# Substitutions in a minibinder against a PTS EIIB domain

The starting design was a 91-residue minibinder that rested its fourth and fifth helices against the strands and adjoining loops of its target, a PTS EIIB type-1 domain-containing protein from the Terrabacteria group. All structures and binding outcomes here were predicted by modeling, not measured.

Target sequence: MIGKLNLATPGRLGNYTDDNADDSAADAKTEKKADKKADNGQAERIIALLGGRENIVLVDACMTRLRVTVKDPAKVADLAAWKAEGALSLLVKGDGIQAVYGPKADVLKSDINDIL

Starting binder sequence: SRERLLRLLLRTLERLGDRRFAESLRGKSGEEIAAEVAAWLDKNFPDYSVARQATAQLREVARNAALYSDETIIIIVLGLVEVVAEDIDSQ

Computed backbone of the complex, before any changes:
């Protein structure tokens, strides 16, 4: 059997679904991944950083940033928590939250909106 | 790439009305750019809460530049300056 480094991710990451698993337990059984296995974990954790689904009004992106409107900014986690989820910085003004993620911001916006 | 990110940064700074400052950043490291942009924001937009937040974060990034790649610093500077520019435009 193949002694491979522990590279497999139990709960797939991202919204990119590519199900070419093969062999006897192959693809036939993993196709249920049609459900989003993507990195739902990160998108779910960002939703939590924003105070939960009920606190989110709008999630957008612009170039390198997520741009989010929330109902109650007091429920939004602090910069340290955001950095733990890959944000490079965070700015808050009123109900507006902007998190700098760099080029992946558009992908994160899509991932989040897919599960809201 | 770093060059494209820097061009976007310089364009955003020109939009904020300071072409000479923007041009002065050419050839500088990400650390130098973070420090100088922080000082520039502090001087020019002291009454804007978003600019004060950006200033504080850029100073921290400059102090801890060894923790970041040069390109990552430019991404942070660009992102923060863009938020400041949006905030000013919406005032």

On binder helix 4, V50, Q53 and Q57 lay against target K93, L91 and L79, respectively. Both glutamines hydrogen-bonded to the target backbone, and E60 formed a salt bridge with target K83. On helix 5, T72, I75 and I76 gathered around target L88, while L80 and V83 covered target L91. Binder E82, E86 and D87 faced the target's basic R65, R67 and K93. Each step was made on, and compared with, the best design so far, called the template. Substitutions always refer to the binder.

1. I76L, in helix 5, was predicted to diminish binding, and the template stayed as it was. Leucine lay against target L88 just as isoleucine had, so the contacts did not explain the difference. The β-branched shape of isoleucine may have fitted this spot more closely.

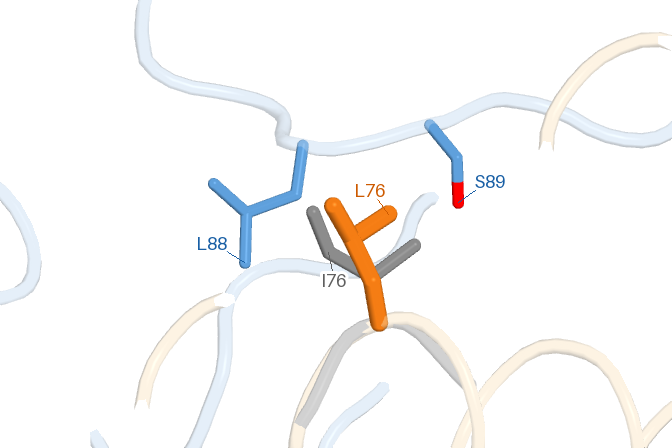
I76L beside target L88 and S89, with the old side chain gray, the new one orange and target residues blue. These views use one predicted model apiece and draw its polar contacts as dashes; the text goes by what most predictions agree on, which may be fewer bonds.

2. With V50G and E82L together, predicted affinity was far lower, and both were discarded. Glycine gave up valine's packing against target K93 and only grazed target L91. Leucine at 82 lay against target M63 and R65 but could not keep glutamate's salt bridge to the arginine. Either loss could have contributed.

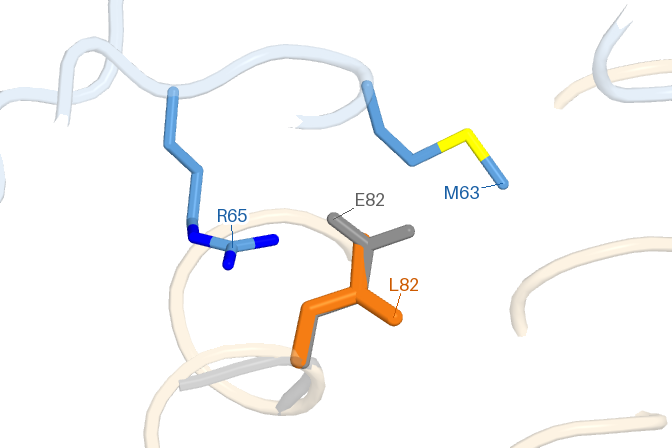
E82L with target M63 and R65.

3. V50E with E86Y was expected to hurt binding greatly and was not kept. The pose shifted, and E50 touched target K93 without forming a salt bridge. E86 had paired with target R65 and R67 and hydrogen-bonded to Q98, whereas tyrosine engaged only R67, by packing and a hydrogen bond. Removing a negative charge between the arginines was a plausible cost, though it was not tested alone.

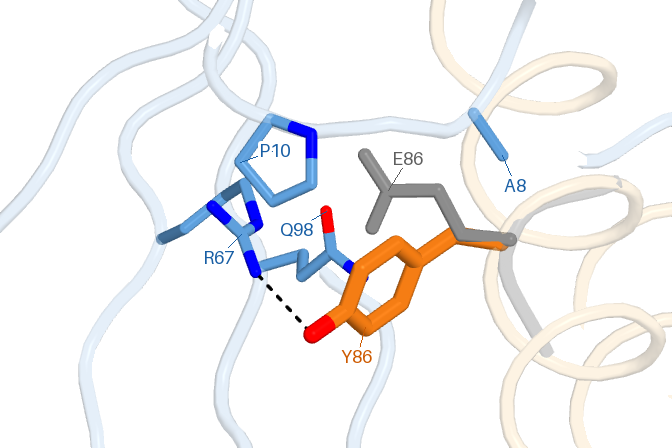
E86Y with target A8, P10, R67 and Q98.

4. G79S, in helix 5, was predicted to boost binding and entered the template. Glycine had scarcely reached target T64, R65 and V100. Serine hydrogen-bonded to T64 and settled against the other two, and in the shifted pose binder I75 also met T64. A small hydroxyl-bearing side chain apparently filled a gap while finding a polar partner.

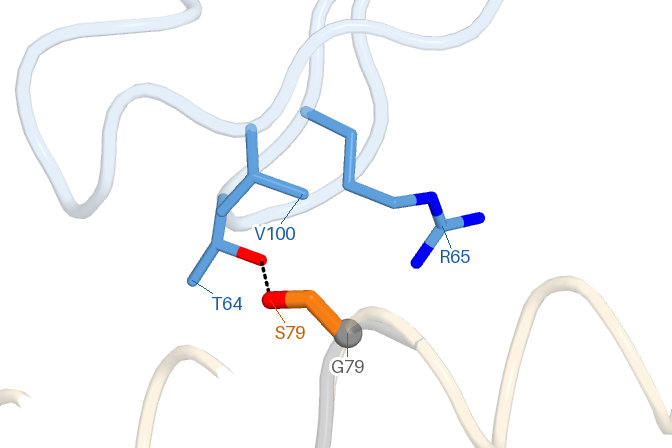
G79S with target T64, R65 and V100.

5. R4W and Q53E left predicted affinity about the same, so the template was retained. In helix 1, R4 had brushed target G14 and T17 through D19, while tryptophan made no lasting contact. The pose moved, and E53 stayed against target L91 but lost the hydrogen bond to the backbone of V92, suggesting that this bond was dispensable here.

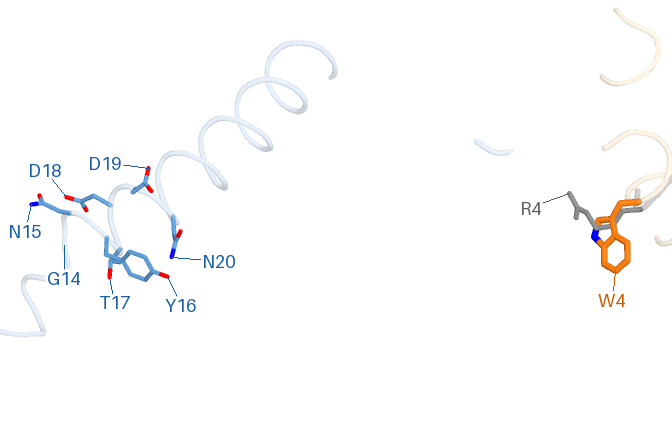
R4W and the target stretch from G14 to N20.

6. L8K, in helix 1, was expected neither to help nor to hurt, and was set aside. Leucine had only skimmed target M63; lysine rested against it in a shifted pose. The hydrocarbon portion of lysine can serve as a packing surface, but the fuller contact brought no evident advantage.

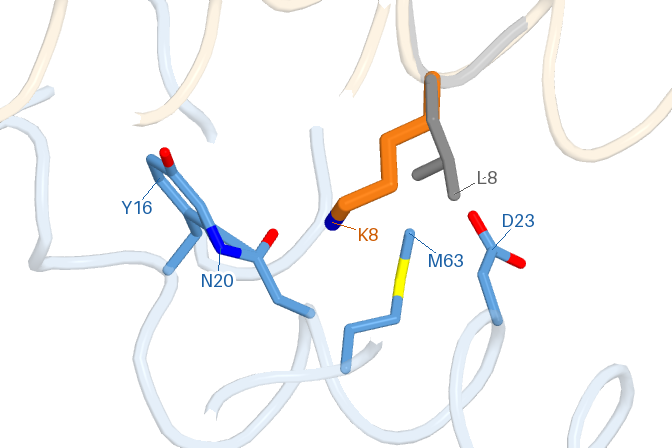
L8K with target Y16, N20, D23 and M63.

7. After E14D, predicted affinity was essentially unchanged, as was the template. Although the pose shifted, neither acid held a steady contact with the target from this helix 1 position, so shortening the side chain probably had little to disturb.

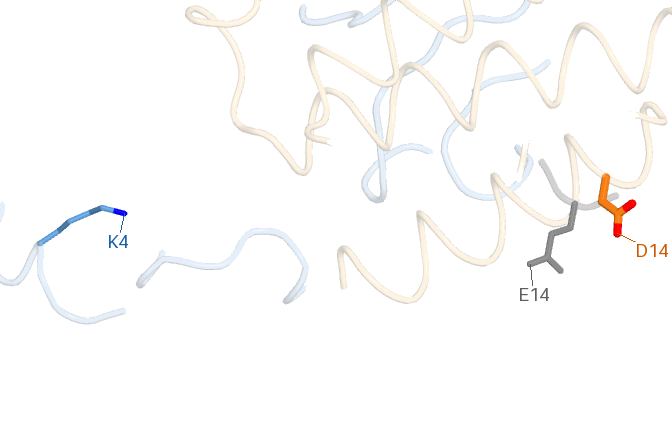
E14D and target K4.

8. T72Q and L78F, both in helix 5, gave higher predicted affinity and were carried forward. Glutamine kept threonine's contact with target L88, while phenylalanine extended leucine's contact with target M63 to include T64. As the pose shifted, binder I75 gained packing against target L88 and G102, but L80 left target S89 and E82 lost its salt bridge to target R65. Broader coverage of the target loops may have outweighed these losses, though neither substitution could be credited alone.

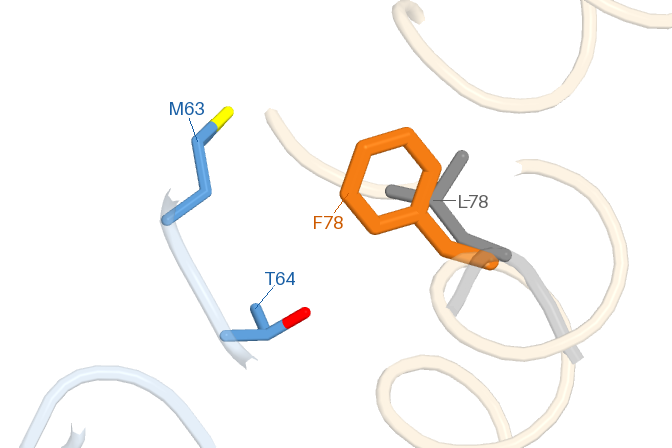
L78F with target M63 and T64.

9. The pair L5D and I76S was predicted to diminish binding sharply and was dropped. Aspartate lost the faint contact that L5 had with target T64, and serine only skirted target L88 and S89, where isoleucine had been seated on L88. New contacts from binder Q57 and L80 to target S89 did not compensate. Lost hydrophobic cover at 76 was a likely cause, although a charge in place of L5 might also have unsettled the binder's fold.

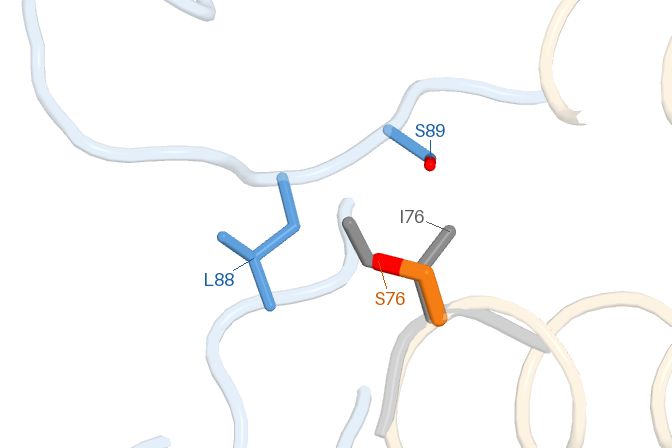
I76S with target L88 and S89.

10. E71M made no appreciable difference to predicted affinity and was not adopted. Although it lay in helix 5, the position engaged the target with neither glutamate nor methionine, so the added hydrophobic side chain had no partner there.

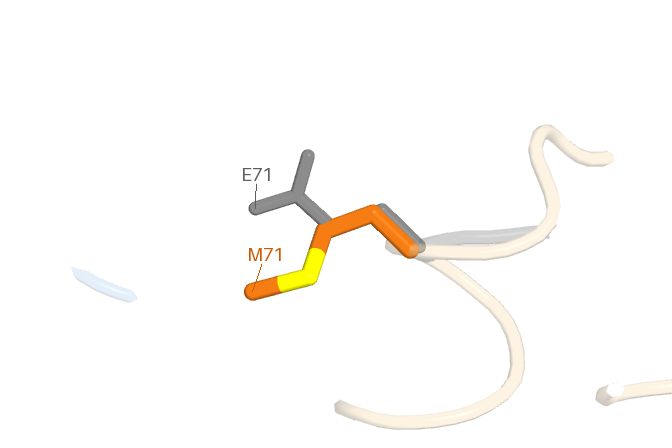
E71M, with no target residue near enough to be drawn.

11. L8M with V83A was predicted to leave binding much as it was, and the template stood. Methionine took over leucine's contact with target M63. Alanine at 83, in helix 5, still touched target R65 but no longer reached L91 or Q98. Those valine contacts seemed to matter little, unless methionine offset their loss.

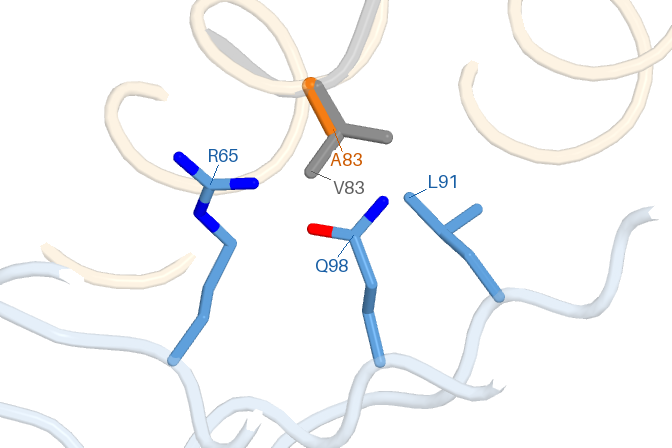
V83A with target R65, L91 and Q98.

12. Predicted affinity was much lower with I75F and F78M, and neither was kept. F75 added target V100 to isoleucine's contacts with T64, L88 and G102, but M78 lost the hold on target M63 and T64. The pose shifted, breaking the hydrogen bond from S79 to target T64 and separating binder L8 and Q72 from their partners, although E82 regained its salt bridge. Extra bulk at 75, the missing ring at 78, or both may have unseated the helix.

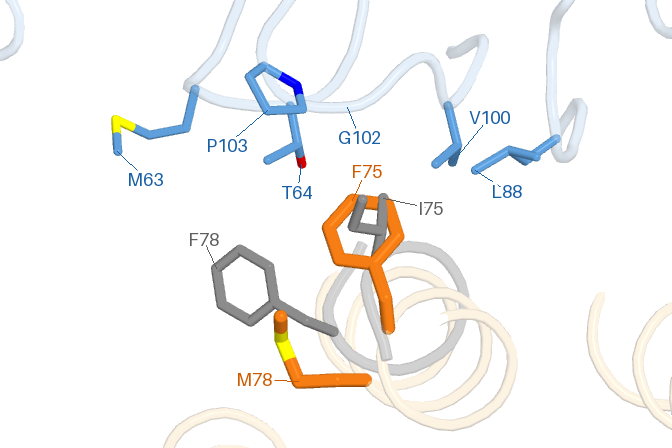
I75F and F78M with target M63, T64, L88, V100, G102 and P103.

13. Q57E combined with V83A was expected to have little effect on binding and was left behind. In the template, Q57 hydrogen-bonded to target S89 and the backbone of L90. Glutamate traded these bonds for a salt bridge with target K83 and packing against S89. Alanine again touched only target R65, and binder I75 drew away from target T64. The gains and losses may have balanced.

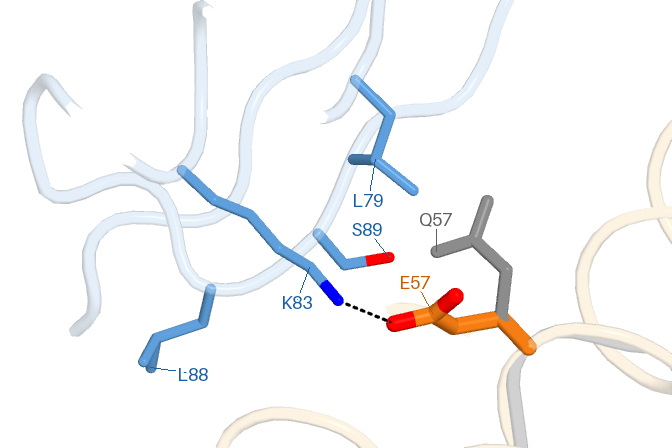
Q57E with target L79, K83, L88 and S89.

14. V50F, in helix 4, was expected to hurt binding, so valine remained. Phenylalanine touched target L91 and V92 as well as valine's partner, K93, and the contact pattern alone therefore gave no reason for the decline. A rigid ring may have been too bulky to sit comfortably against this strand.

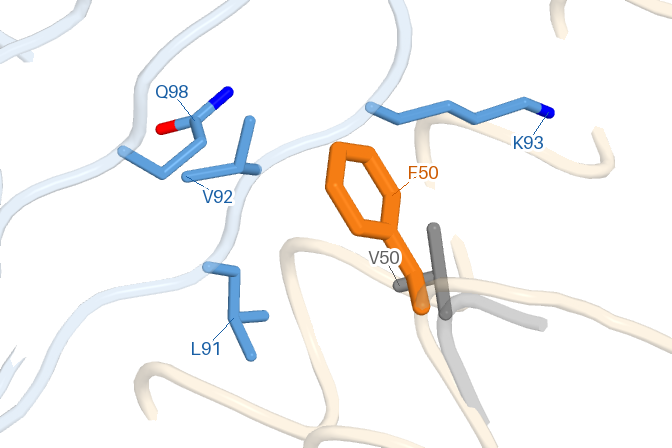
V50F with target L91, V92, K93 and Q98.

15. V50L and Q57R were together predicted to boost binding, and the pair joined the template. Leucine reached target L91 while keeping the contact with K93. Arginine gave up glutamine's hydrogen bond to target S89, kept the one to the L90 backbone and lay against target L79. Elsewhere, binder A54 met target L91, L80 returned to target S89, and the loop residue Y68 hydrogen-bonded to target K83. Helix 4 appeared to sit more snugly, though the share of each substitution was unresolved.

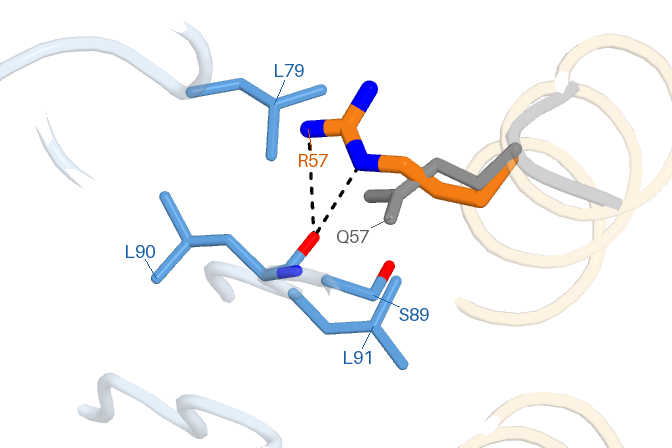
Q57R with target L79, S89, L90 and L91.

16. For L50R with E86Q, predicted affinity was lower, and the template was unchanged. Arginine left target L91 and placed a positive charge beside target K93. Glutamine replaced the salt bridges to target R65 and R67 with a hydrogen bond to R65. Binder L8, A54 and L80 also lost contacts. Both substitutions made the binder more positive opposite a basic surface, which probably worked against it.

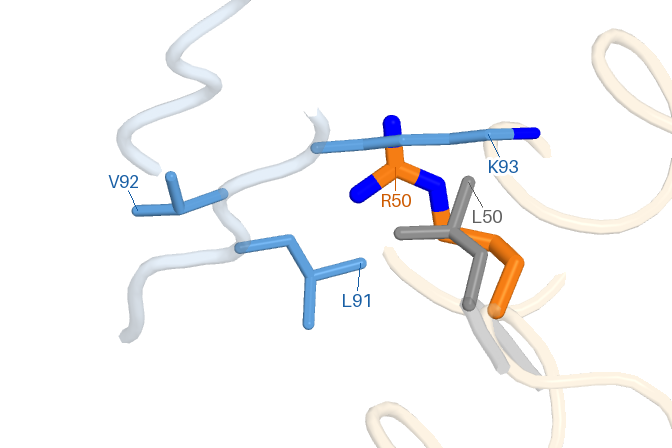
L50R with target L91, V92 and K93.

17. L50V and I75A were predicted to diminish binding and were not retained. Valine kept target K93 but fell short of L91. Alanine lost isoleucine's packing against target T64, L88 and G102 and merely grazed V100. Binder A54 and L8 also parted from target L91 and M63. Shrinking both side chains presumably loosened the hydrophobic fit.

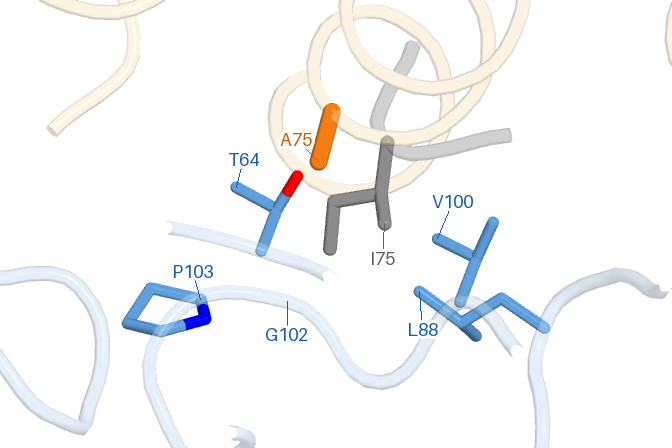
I75A with target T64, L88, V100, G102 and P103.

The best design overall came from step 15 and carried V50L, Q57R, T72Q, L78F and G79S. Its predicted affinity was far higher than that of the starting design, and its interface was modeled with confidence.

Final binder sequence: SRERLLRLLLRTLERLGDRRFAESLRGKSGEEIAAEVAAWLDKNFPDYSLARQATARLREVARNAALYSDEQIIIIVFSLVEVVAEDIDSQ

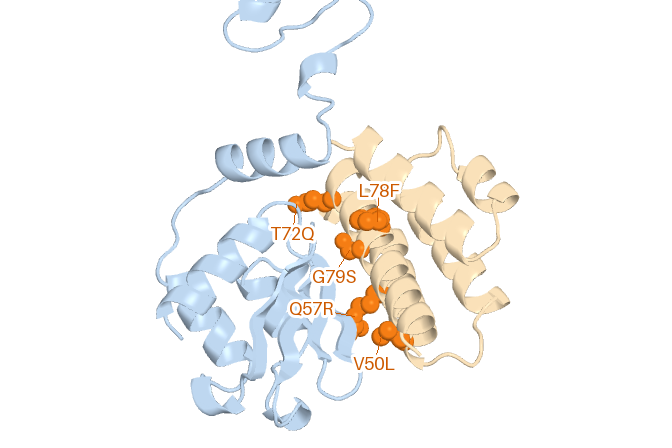
The final complex, with the target pale blue, the binder pale orange and side chains that differ from the start as orange spheres.

The predictions favored well-fitted hydrophobic cover over target L88 and L91, supplied by binder I75 and I76 at the former and by L50, A54 and L80 at the latter. At the target's M63–T64 loop, they favored a small hydrogen-bonding serine at binder position 79, the only gain traced to a single substitution, alongside phenylalanine at 78. Arginine at 57, introduced with L50, combined a long side chain against target L79 with a bond to the target backbone. Acids at binder positions 60, 86 and 87 complemented target K83, the R65–R67 pair and K93, although 60 and 87 were never varied.

The predictions argued against phenylalanine at binder position 50 and leucine at 76. Paired substitutions also cautioned against glycine or a charge at 50, a much smaller or larger residue at 75, serine at 76, methionine at 78 and removal of the charge at 86. The substitutions tried at binder positions 4, 8, 14, 53, 71 and 83 appeared tolerated, but offered no predicted gain in binding.